# Reworking a minibinder against an ArnR1-like winged-helix domain

The target is an ArnR1-like winged helix-turn-helix domain-containing protein from Nitrososphaeria, a class of archaea; the sequence shown may be one domain of it. Winged helix-turn-helix domains commonly bind DNA. The binder is a 73-residue minibinder.

Every structure and outcome below is computed, not measured: the effects are plausible forecasts from a structural model, and no experiment has checked them.

Target sequence: MNREPINEDINPIYLNVAITESILLACIKGSSFSEIEFHIPRIIPTSKAVLRKYMHHLINNSFISYNRIRKVYLIEANGWDLLYSIYSQRESLVSDYADLIIKVESNNYDLEYQDKRTGST

Starting design: NSLDFISFEILRIILREIFGFKREAKSLGKEEAKKEKKKLNKVFDKLIEENPESKDAILDFIKHAEKIFKAKQ

Folding the sequences together gives this model.
Amino acid sequence: MNREPINEDINPIYLNVAITESILLACIKGSSFSEIEFHIPRIIPTSKAVLRKYMHHLINNSFISYNRIRKVYLIEANGWDLLYSIYSQRESLVSDYADLIIKVESNNYDLEYQDKRTGST
Amino acid sequence: NSLDFISFEILRIILREIFGFKREAKSLGKEEAKKEKKKLNKVFDKLIEENPESKDAILDFIKHAEKIFKAKQ
Repeated sequence: MNREPINEDINPIYLNVAITESILLACIKGSSFSEIEFHIPRIIPTSKAVLRKYMHHLINNSFISYNRIRKVYLIEANGWDLLYSIYSQRESLVSDYADLIIKVESNNYDLEYQDKRTGST
Repeated sequence: NSLDFISFEILRIILREIFGFKREAKSLGKEEAKKEKKKLNKVFDKLIEENPESKDAILDFIKHAEKIFKAKQ
């Protein structure tokens, strides 16, 4: 792989692992946004503004969708792939979740440490 | 709600065990994979025993998760 290349054709999204995992888990059984706002901050420190931003990213990437009949967000097939990537890669990492991010790029999900990013994106 | 929090941890445990099994089973022979599957099932049995009011939900979720990950092989 190129050393720290700039991906001009790709717009990677960086998602905090703990926040992303928590939202995906909440959406397995189906959750309204109000339920997500109630449960997620009890698991990991976050704000409503951050959660809204994450919901937008997760919907736009088809990891979750909104079901208008049940009025809940539900995890999609891509979201299960994301969960699998998180749990598959996490066992090889020893750090706490707080600084772990997911780089989402063309259905590739790589875990990275957030600290010490110099001159990349 | 404490019940919802307990449900989150149950889902996390189930998924971690299934994903761990699928990763390890890829490198195992069939007899050893069967042994690991029995260990996995013991973990699920203990989880149900500790959360009896959630038994049906746990069993349904395990079935659902295993079906999804079988399809992704």

The site on the target is mostly helical. One patch holds E21, S22, L25, I28 and K29, with H39 nearby in the sequence fold. Another holds W80, D81, L83, Y84, Y87 and S88, joined by Y97 and a loop from R90 to L93. The surface is therefore rich in aromatic rings, with charged residues among them.

The binder meets it with helix 1 and helix 3. On helix 1, F8 packs on S22, L25, A26, I40 and I43; R12 pairs with E21; L15, R16 and F19 lie against Y87; and R23 reaches S88 and E91. On helix 3, F61 touches I28, I68 and F69 pack on W80, and K72 pairs with D81.

Each design below changes two binder residues in the parent, the best design so far.

## R12I/K72R

This design replaces R12 on helix 1 with isoleucine and K72 on helix 3 with arginine. It scores far below the parent, which is kept. In the parent, R12 forms a salt bridge with the target's E21 and a hydrogen bond to Y97, while K72 pairs with D81. The variant's pose is too uncertain to read new contacts. Isoleucine cannot pair with an acid, which probably hurts at R12, but the two replacements are not separated.

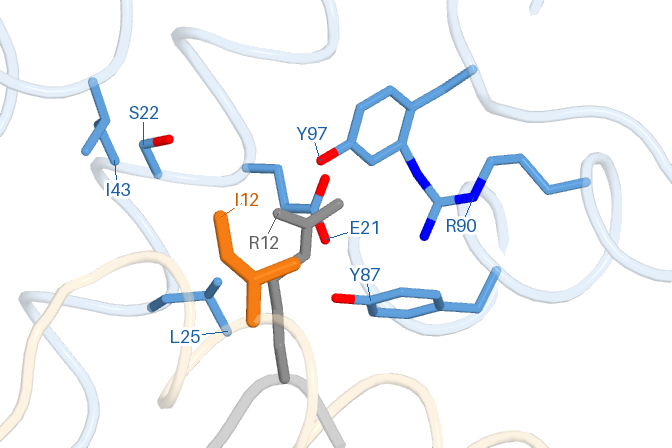
Binder R12I, with the old side chain in gray, the new one in orange and target residues including E21, L25, Y87 and Y97 in blue. The close-ups each come from a single predicted structure, whose polar contacts are dashed; the text follows the consensus of the predictions, so the two can differ.

## F8Y/K72Q

Here F8 becomes tyrosine and K72 becomes glutamine. The predicted binding is essentially unchanged, and the parent stays. Y8 still packs on the target's A26, I40 and I43 but loses S22 and L25. Q72 gives up the salt bridge with D81 and makes only faint contact with A77 and W80. Tyrosine keeps the aromatic ring, which may be why position 8 tolerates it.

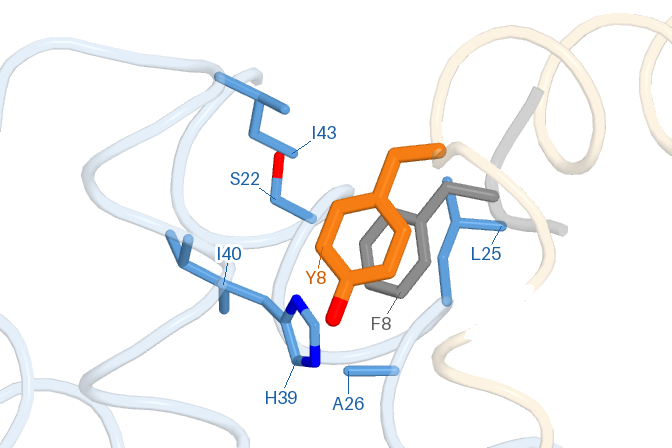
Binder F8Y beside target residues S22, L25, A26, H39, I40 and I43.

## R16Y/K72A

R16, on helix 1, is replaced by tyrosine, and K72 by alanine. This design scores level with the parent, so nothing is carried forward. R16 packs on the target's Y87 and hydrogen-bonds to Y97, but it also sits near R90, another positive charge. Y16 only grazes Y87 and E91, and A72 has no lasting contact. Losing the repulsion near R90 may offset some of what is lost.

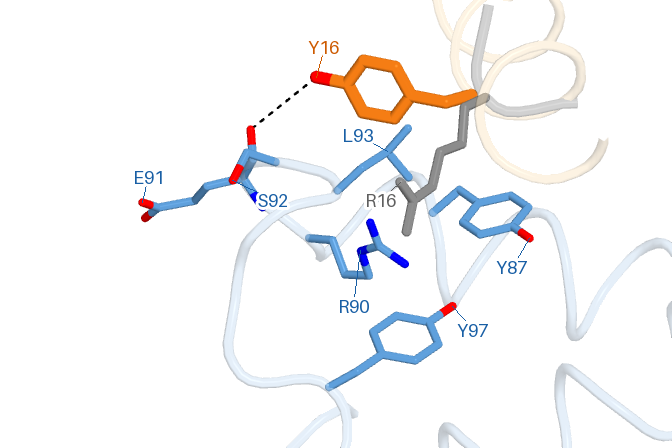
Binder R16Y beside target residues Y87, R90, E91, S92, L93 and Y97.

## S7E/L15Y

The replacements are S7→E, in the loop before helix 1, and L15→Y, on the helix itself. The pair is predicted to weaken binding, and the parent remains. S7 has no steady contact with the target, whereas L15 packs on Y87. No reliable placement emerges for either new side chain. Tyrosine is bulkier and more polar than leucine, so it may fit poorly against Y87, though S7E could also contribute.

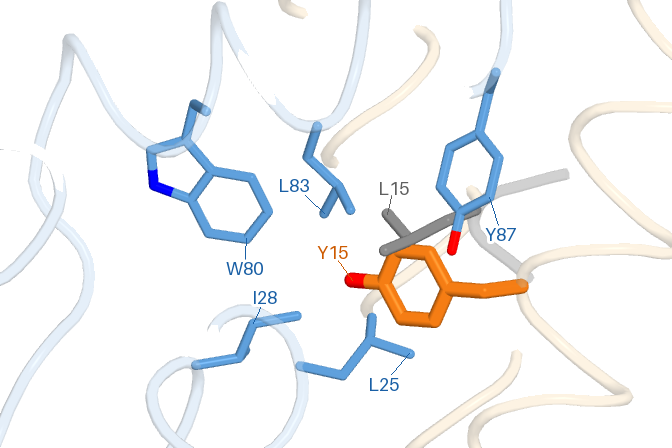
Binder L15Y beside target residues L25, I28, W80, L83 and Y87.

## F8L/L15K

F8 becomes leucine and L15 becomes lysine. The modelled interaction gets much weaker; the parent is retained. F8 covers a largely greasy patch around L25, I40 and I43, and L15 packs on Y87. The variant's contacts cannot be read with confidence. A charged lysine in place of a greasy leucine is a likely burden, but F8L may share the blame.

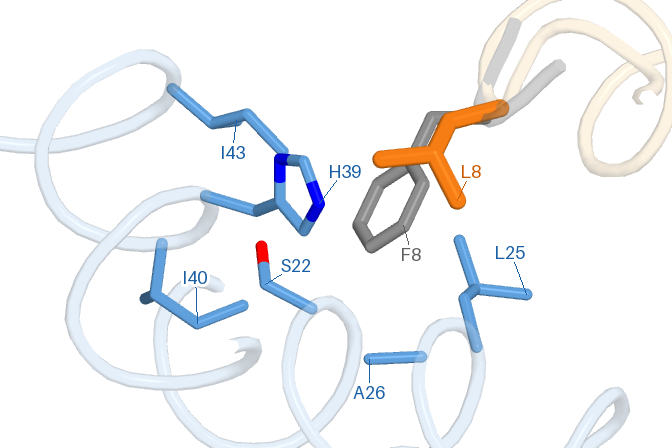
Binder F8L, laid onto the earlier design's pose, beside target residues S22, L25, A26, H39, I40 and I43.

## F8K/F19Y

This time F8 is replaced by lysine and F19 by tyrosine. The design is predicted to bind far more weakly than the parent, which stays in place. F19 packs on the target's L83, Y84 and Y87, so both replacements add polarity where phenylalanine makes broad contact. Neither new side chain is placed dependably. Lysine also brings a positive charge to a region containing the target's K29, a plausible handicap.

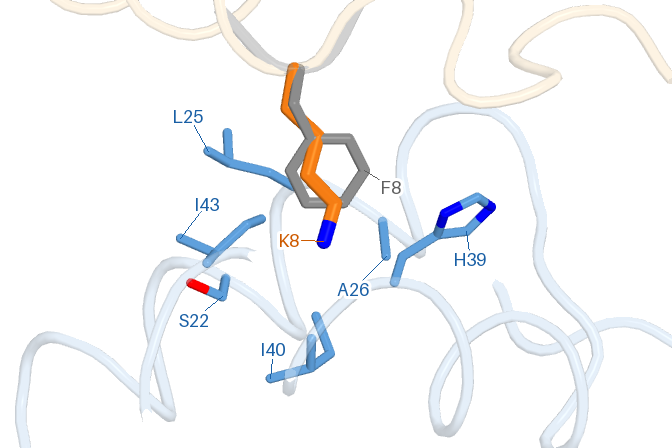
Binder F8K, laid onto the earlier design's pose, beside target residues S22, L25, A26, H39, I40 and I43.

## F8D/K22H

F8 becomes aspartate, and K22, also on helix 1, becomes histidine. This design scores above the parent and becomes the new parent. D8 gives up the packing of F8 and instead forms a salt bridge with the target's K29; the backbone of I6 gains a hydrogen bond to K29 as well. H22, like K22, has no steady contact. The opposite charges of D8 and K29 offer a likely reason, though K22H is not tested apart.

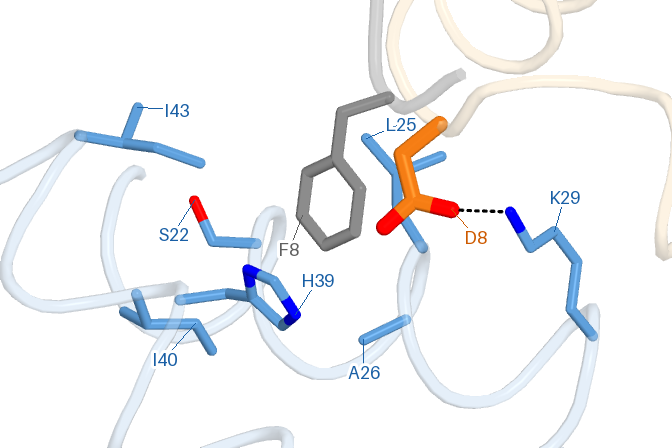
Binder F8D beside target residues S22, L25, A26, K29, H39, I40 and I43.

## I6Y/R23Q

The loop residue I6 is replaced by tyrosine and R23, on helix 1, by glutamine. The result falls far below the parent, which is kept. The side chain of R23 hydrogen-bonds to the backbone of the target's S88 and packs on S88 and R90, despite the like charge of R90. The new contacts are not resolved. Glutamine is shorter than arginine and may lose some of that reach, but I6Y cannot be excluded as the cause.

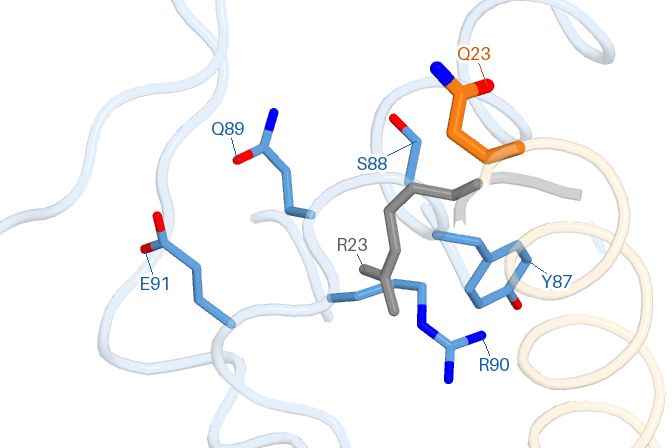
Binder R23Q beside target residues Y87, S88, Q89, R90 and E91.

## L3M/R12V

L3, in the leading loop, becomes methionine, and R12 becomes valine. Binding is predicted to weaken severely, and the parent is unchanged. V12 still packs on the target's L25 but loses E21, both the packing and the salt bridge. M3 loses L3's contacts with I28 and K29, and K72 no longer packs on D81. The missing charge pair with E21 is a probable factor, alongside the loss at position 3.

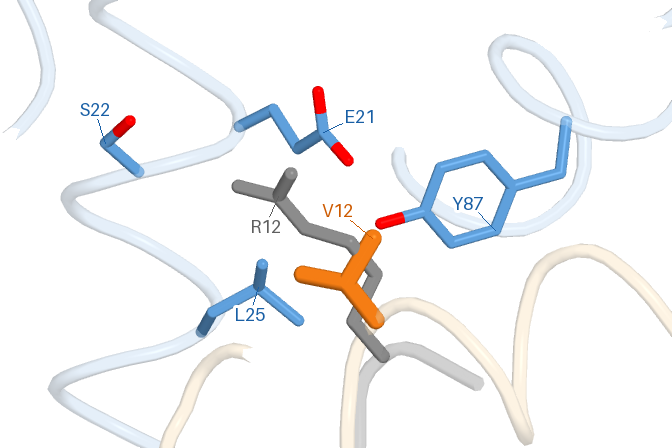
Binder R12V beside target residues E21, S22, L25 and Y87.

## L11M/K70E

L11, on helix 1, is replaced by methionine, and K70, on helix 3, by glutamate. The modelled interaction gets stronger, and both replacements are carried forward. L11 packs on the target's K29; M11 packs on I28 too. Position 70 makes no steady contact before or after. Elsewhere, R16 gains a hydrogen bond to Y97, and H64 now packs on W80. Methionine's longer, flexible side chain may help it reach I28, but the share due to K70E is unknown.

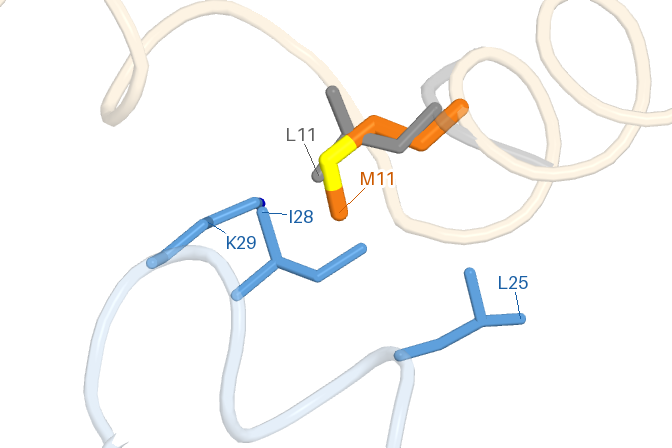
Binder L11M beside target residues L25, I28 and K29.

## D4A/K72R

D4, in the loop, becomes alanine, while K72 becomes arginine. This design scores below the parent, which stays. R72 keeps the salt bridge with the target's D81 but gives up K72's packing on Y84. R23 also loses its hydrogen bond to the backbone of S88. D4 has no steady contact in either form. Since the charge pair survives, these contacts account for the drop only in part.

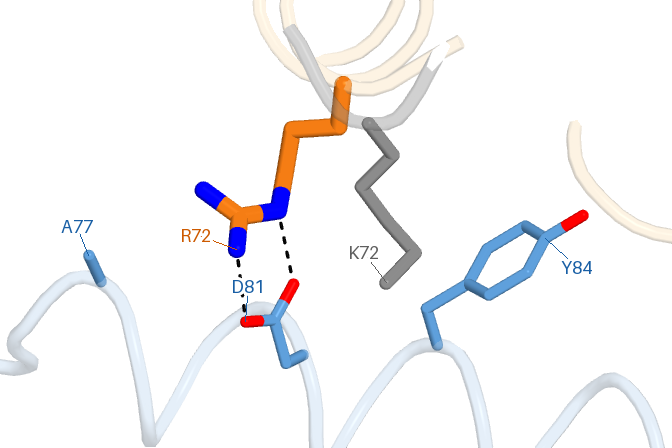
Binder K72R beside target residues A77, D81 and Y84.

## M11W/F19Y

M11 is replaced by tryptophan and F19 by tyrosine. The pair is predicted to bind much more weakly, so the parent holds. M11 packs on the target's I28 and K29, and F19 on Y84 and Y87. The variant's interface is too poorly defined to compare. Tryptophan is large and rigid where methionine is flexible, which may make it hard to fit, but F19Y arrives with it.

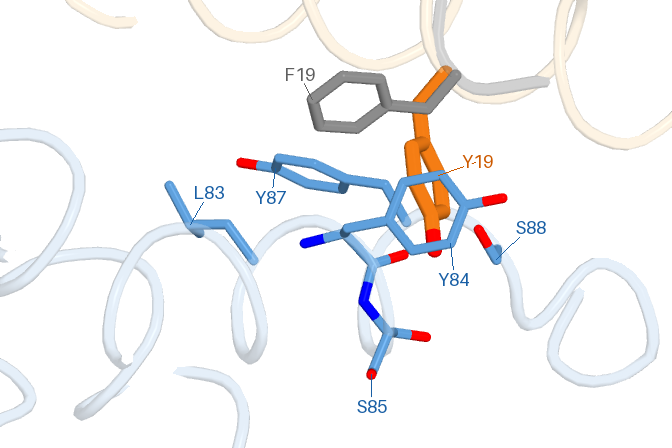
Binder F19Y, laid onto the earlier design's pose, beside target residues L83, Y84, S85, Y87 and S88.

## K26I/I68M

K26, on helix 1, becomes isoleucine and I68, on helix 3, becomes methionine. The design scores below the parent and is not adopted. M68 still packs on the target's W80, as I68 does. K26 has only a slight contact with Y84, and I26 has none. F19 gains W80 while M11 loses I28. These mixed shifts do not clearly explain the result.

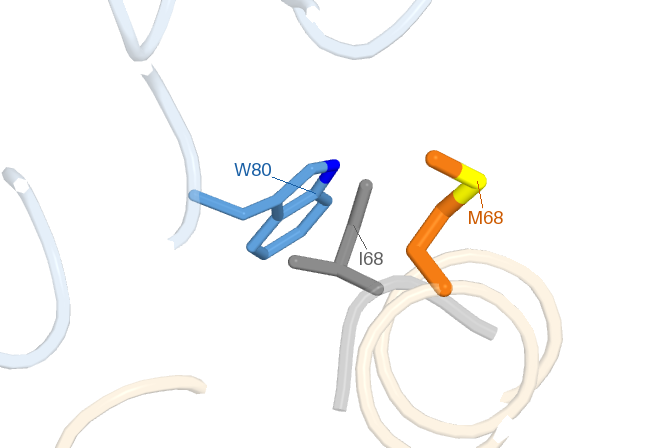
Binder I68M, with the old binder laid onto the new pose, beside target residue W80.

## R12Q/E24S

On helix 1, R12 becomes glutamine and E24 becomes serine. Predicted binding weakens, and the parent is kept. Q12 retains a hydrogen bond to the target's E21 and packing on L25, but loses the salt bridge and the contact with Y87. R23 loses its hydrogen bond to the backbone of S88, and position 24 touches nothing steadily. A neutral side chain probably holds acidic E21 less well than a charged one.

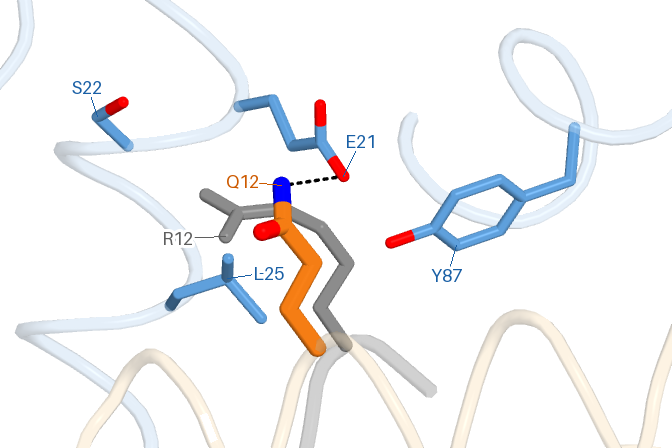
Binder R12Q beside target residues E21, S22, L25 and Y87.

## F19Y/F69K

F19 becomes tyrosine, and F69, on helix 3, becomes lysine. This design lands far below the parent, which remains. Y19 still packs on the target's Y84 and Y87, and K69 still packs on Y84; the only listed loss is L3's contact with K29. The contacts alone therefore do not explain so large a fall. Added polarity at two aromatic contacts is a possible reason.

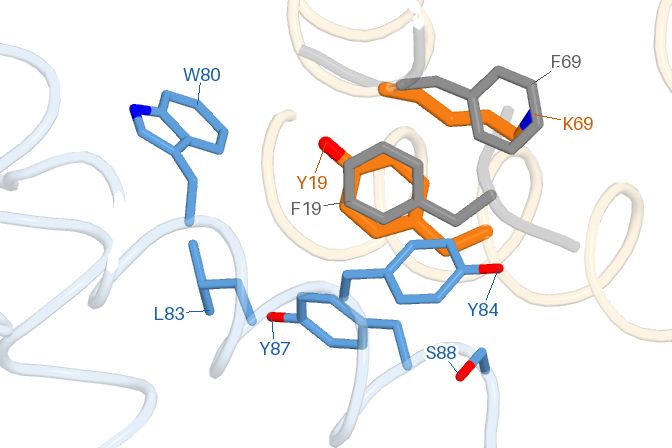
Binder F19Y and F69K beside target residues W80, L83, Y84, Y87 and S88.

## L3Y/F19Y

Both L3 and F19 are replaced by tyrosine. The modelled interaction gets far weaker, leaving the parent in place. Y3 keeps the target's K29 and adds I28, while Y19 keeps Y84 and Y87. R23 loses its packing on S88. Gaining a contact at position 3 does not rescue the design. The hydroxyl that tyrosine adds at position 19 may be unwelcome, though the contacts do not show why.

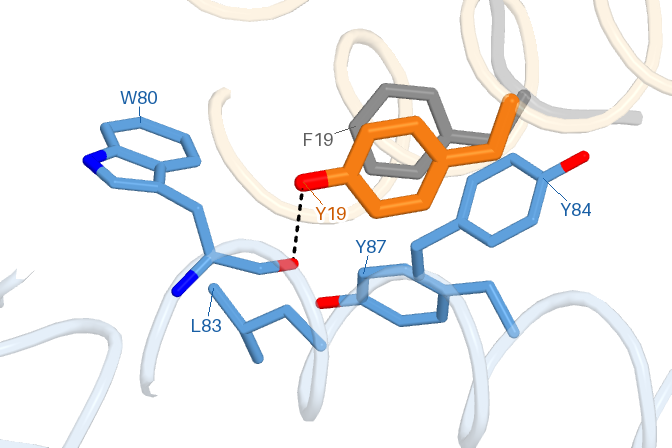
Binder F19Y beside target residues W80, L83, Y84 and Y87.

## R12F/L15M

R12 becomes phenylalanine and L15, one turn further along helix 1, becomes methionine. The design is predicted to bind far more weakly, and the parent stands. R12 pairs with the target's E21 and packs on L25 and Y87; L15 packs on W80 and Y87. The new side chains have no trustworthy placement. Phenylalanine can pack but cannot form a salt bridge with E21, a likely cost that L15M may add to.

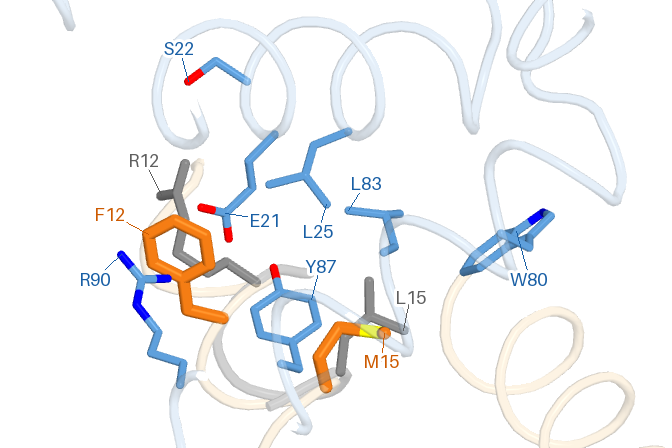
Binder R12F and L15M beside target residues including E21, L25, W80, Y87 and R90.

## F61L/F69M

Two helix 3 phenylalanines change: F61 to leucine and F69 to methionine. This design scores above the parent and replaces it. L61 has only a light touch on the target's I28 and W80, where F61 packs on both; M69 still packs on Y84. F19 gains W80, M11 trades K29 for L25, and H22 gains a hydrogen bond to Y84. Against this, D8 loses its salt bridge with K29 and R23 its hydrogen bond to the backbone of S88. The smaller L61 may let neighbors resettle, but the two replacements are not separated.

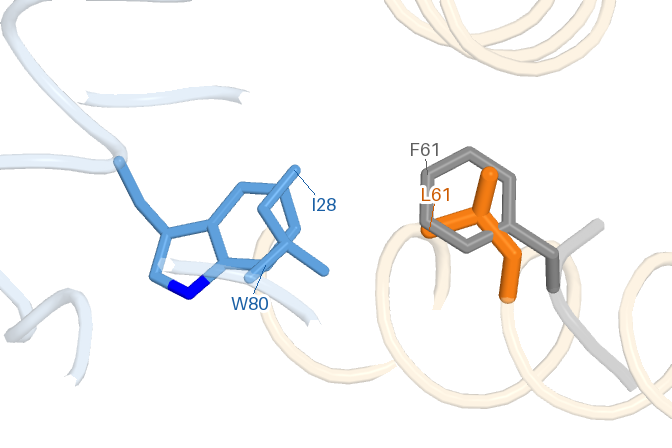
Binder F61L beside target residues I28 and W80.

## S2P/I6L

In the leading loop, S2 becomes proline and I6 becomes leucine. The design matches the parent, which is kept. Neither S2 nor P2 has a steady contact. The backbone of L6 forms a hydrogen bond to the target's K29 that I6 lacks in this parent, yet the prediction does not improve. That bond seems to add little here.

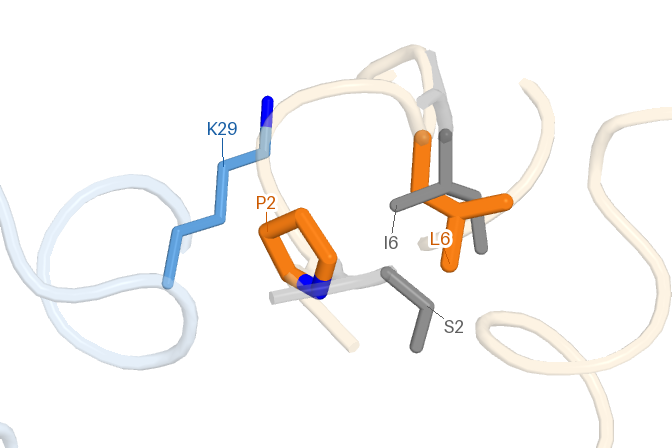
Binder S2P and I6L beside target residue K29.

## The final design

The best design overall is the one reached with F61L/F69M. It also carries F8D, K22H, L11M and K70E, and it is predicted to bind far more tightly than the starting design.

Final design: NSLDFISDEIMRIILREIFGFHREAKSLGKEEAKKEKKKLNKVFDKLIEENPESKDAILDLIKHAEKIMEAKQ

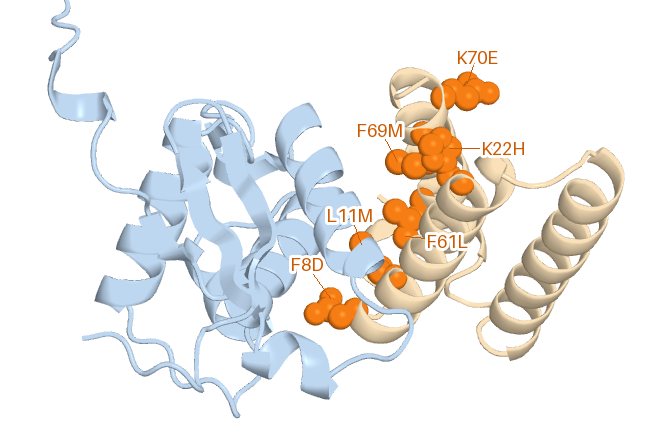
The whole final complex, with the target in pale blue, the binder in pale orange and the side chains that differ from the start as orange spheres.

## What this target wants from a binder

The predictions favor a helix 1 that combines charge pairing with greasy packing. At position 12, arginine is the side chain to keep: it pairs with the target's E21 and packs on L25. Isoleucine, valine, glutamine and phenylalanine all score lower there, though each arrives with a partner. Position 19 favors phenylalanine, which packs on W80, L83, Y84 and Y87. Tyrosine appears there in four designs, all far below their parents, again never alone.

Position 15 favors leucine against W80 and Y87; tyrosine, lysine and methionine all appear in weaker designs. Position 11 suits a flexible, greasy methionine near L25 and I28, and tryptophan looks risky. Position 8 favors aspartate. Its salt bridge with K29 gives way in the final model to a hydrogen bond with H39 and packing on L25, so its exact partner is uncertain. Lysine is best avoided there. At position 23, arginine reaches S88 and E91, and the one design with glutamine fares much worse.

Helix 3 needs greasy side chains facing the aromatic rings. I68 packs on W80 and M69 on Y84, while lysine at 69 appears only in a much weaker design. K72 pairs with D81 but looks less critical, since designs with glutamine or alanine there hold level. R16 may be similarly replaceable, on the evidence of a single paired test.

In short, the predictions favor matching E21 with a positive charge, covering W80, Y84 and Y87 with greasy side chains, and keeping added polarity away from positions 15 and 19. Because the replacements come in pairs, each of these lessons deserves a test on its own.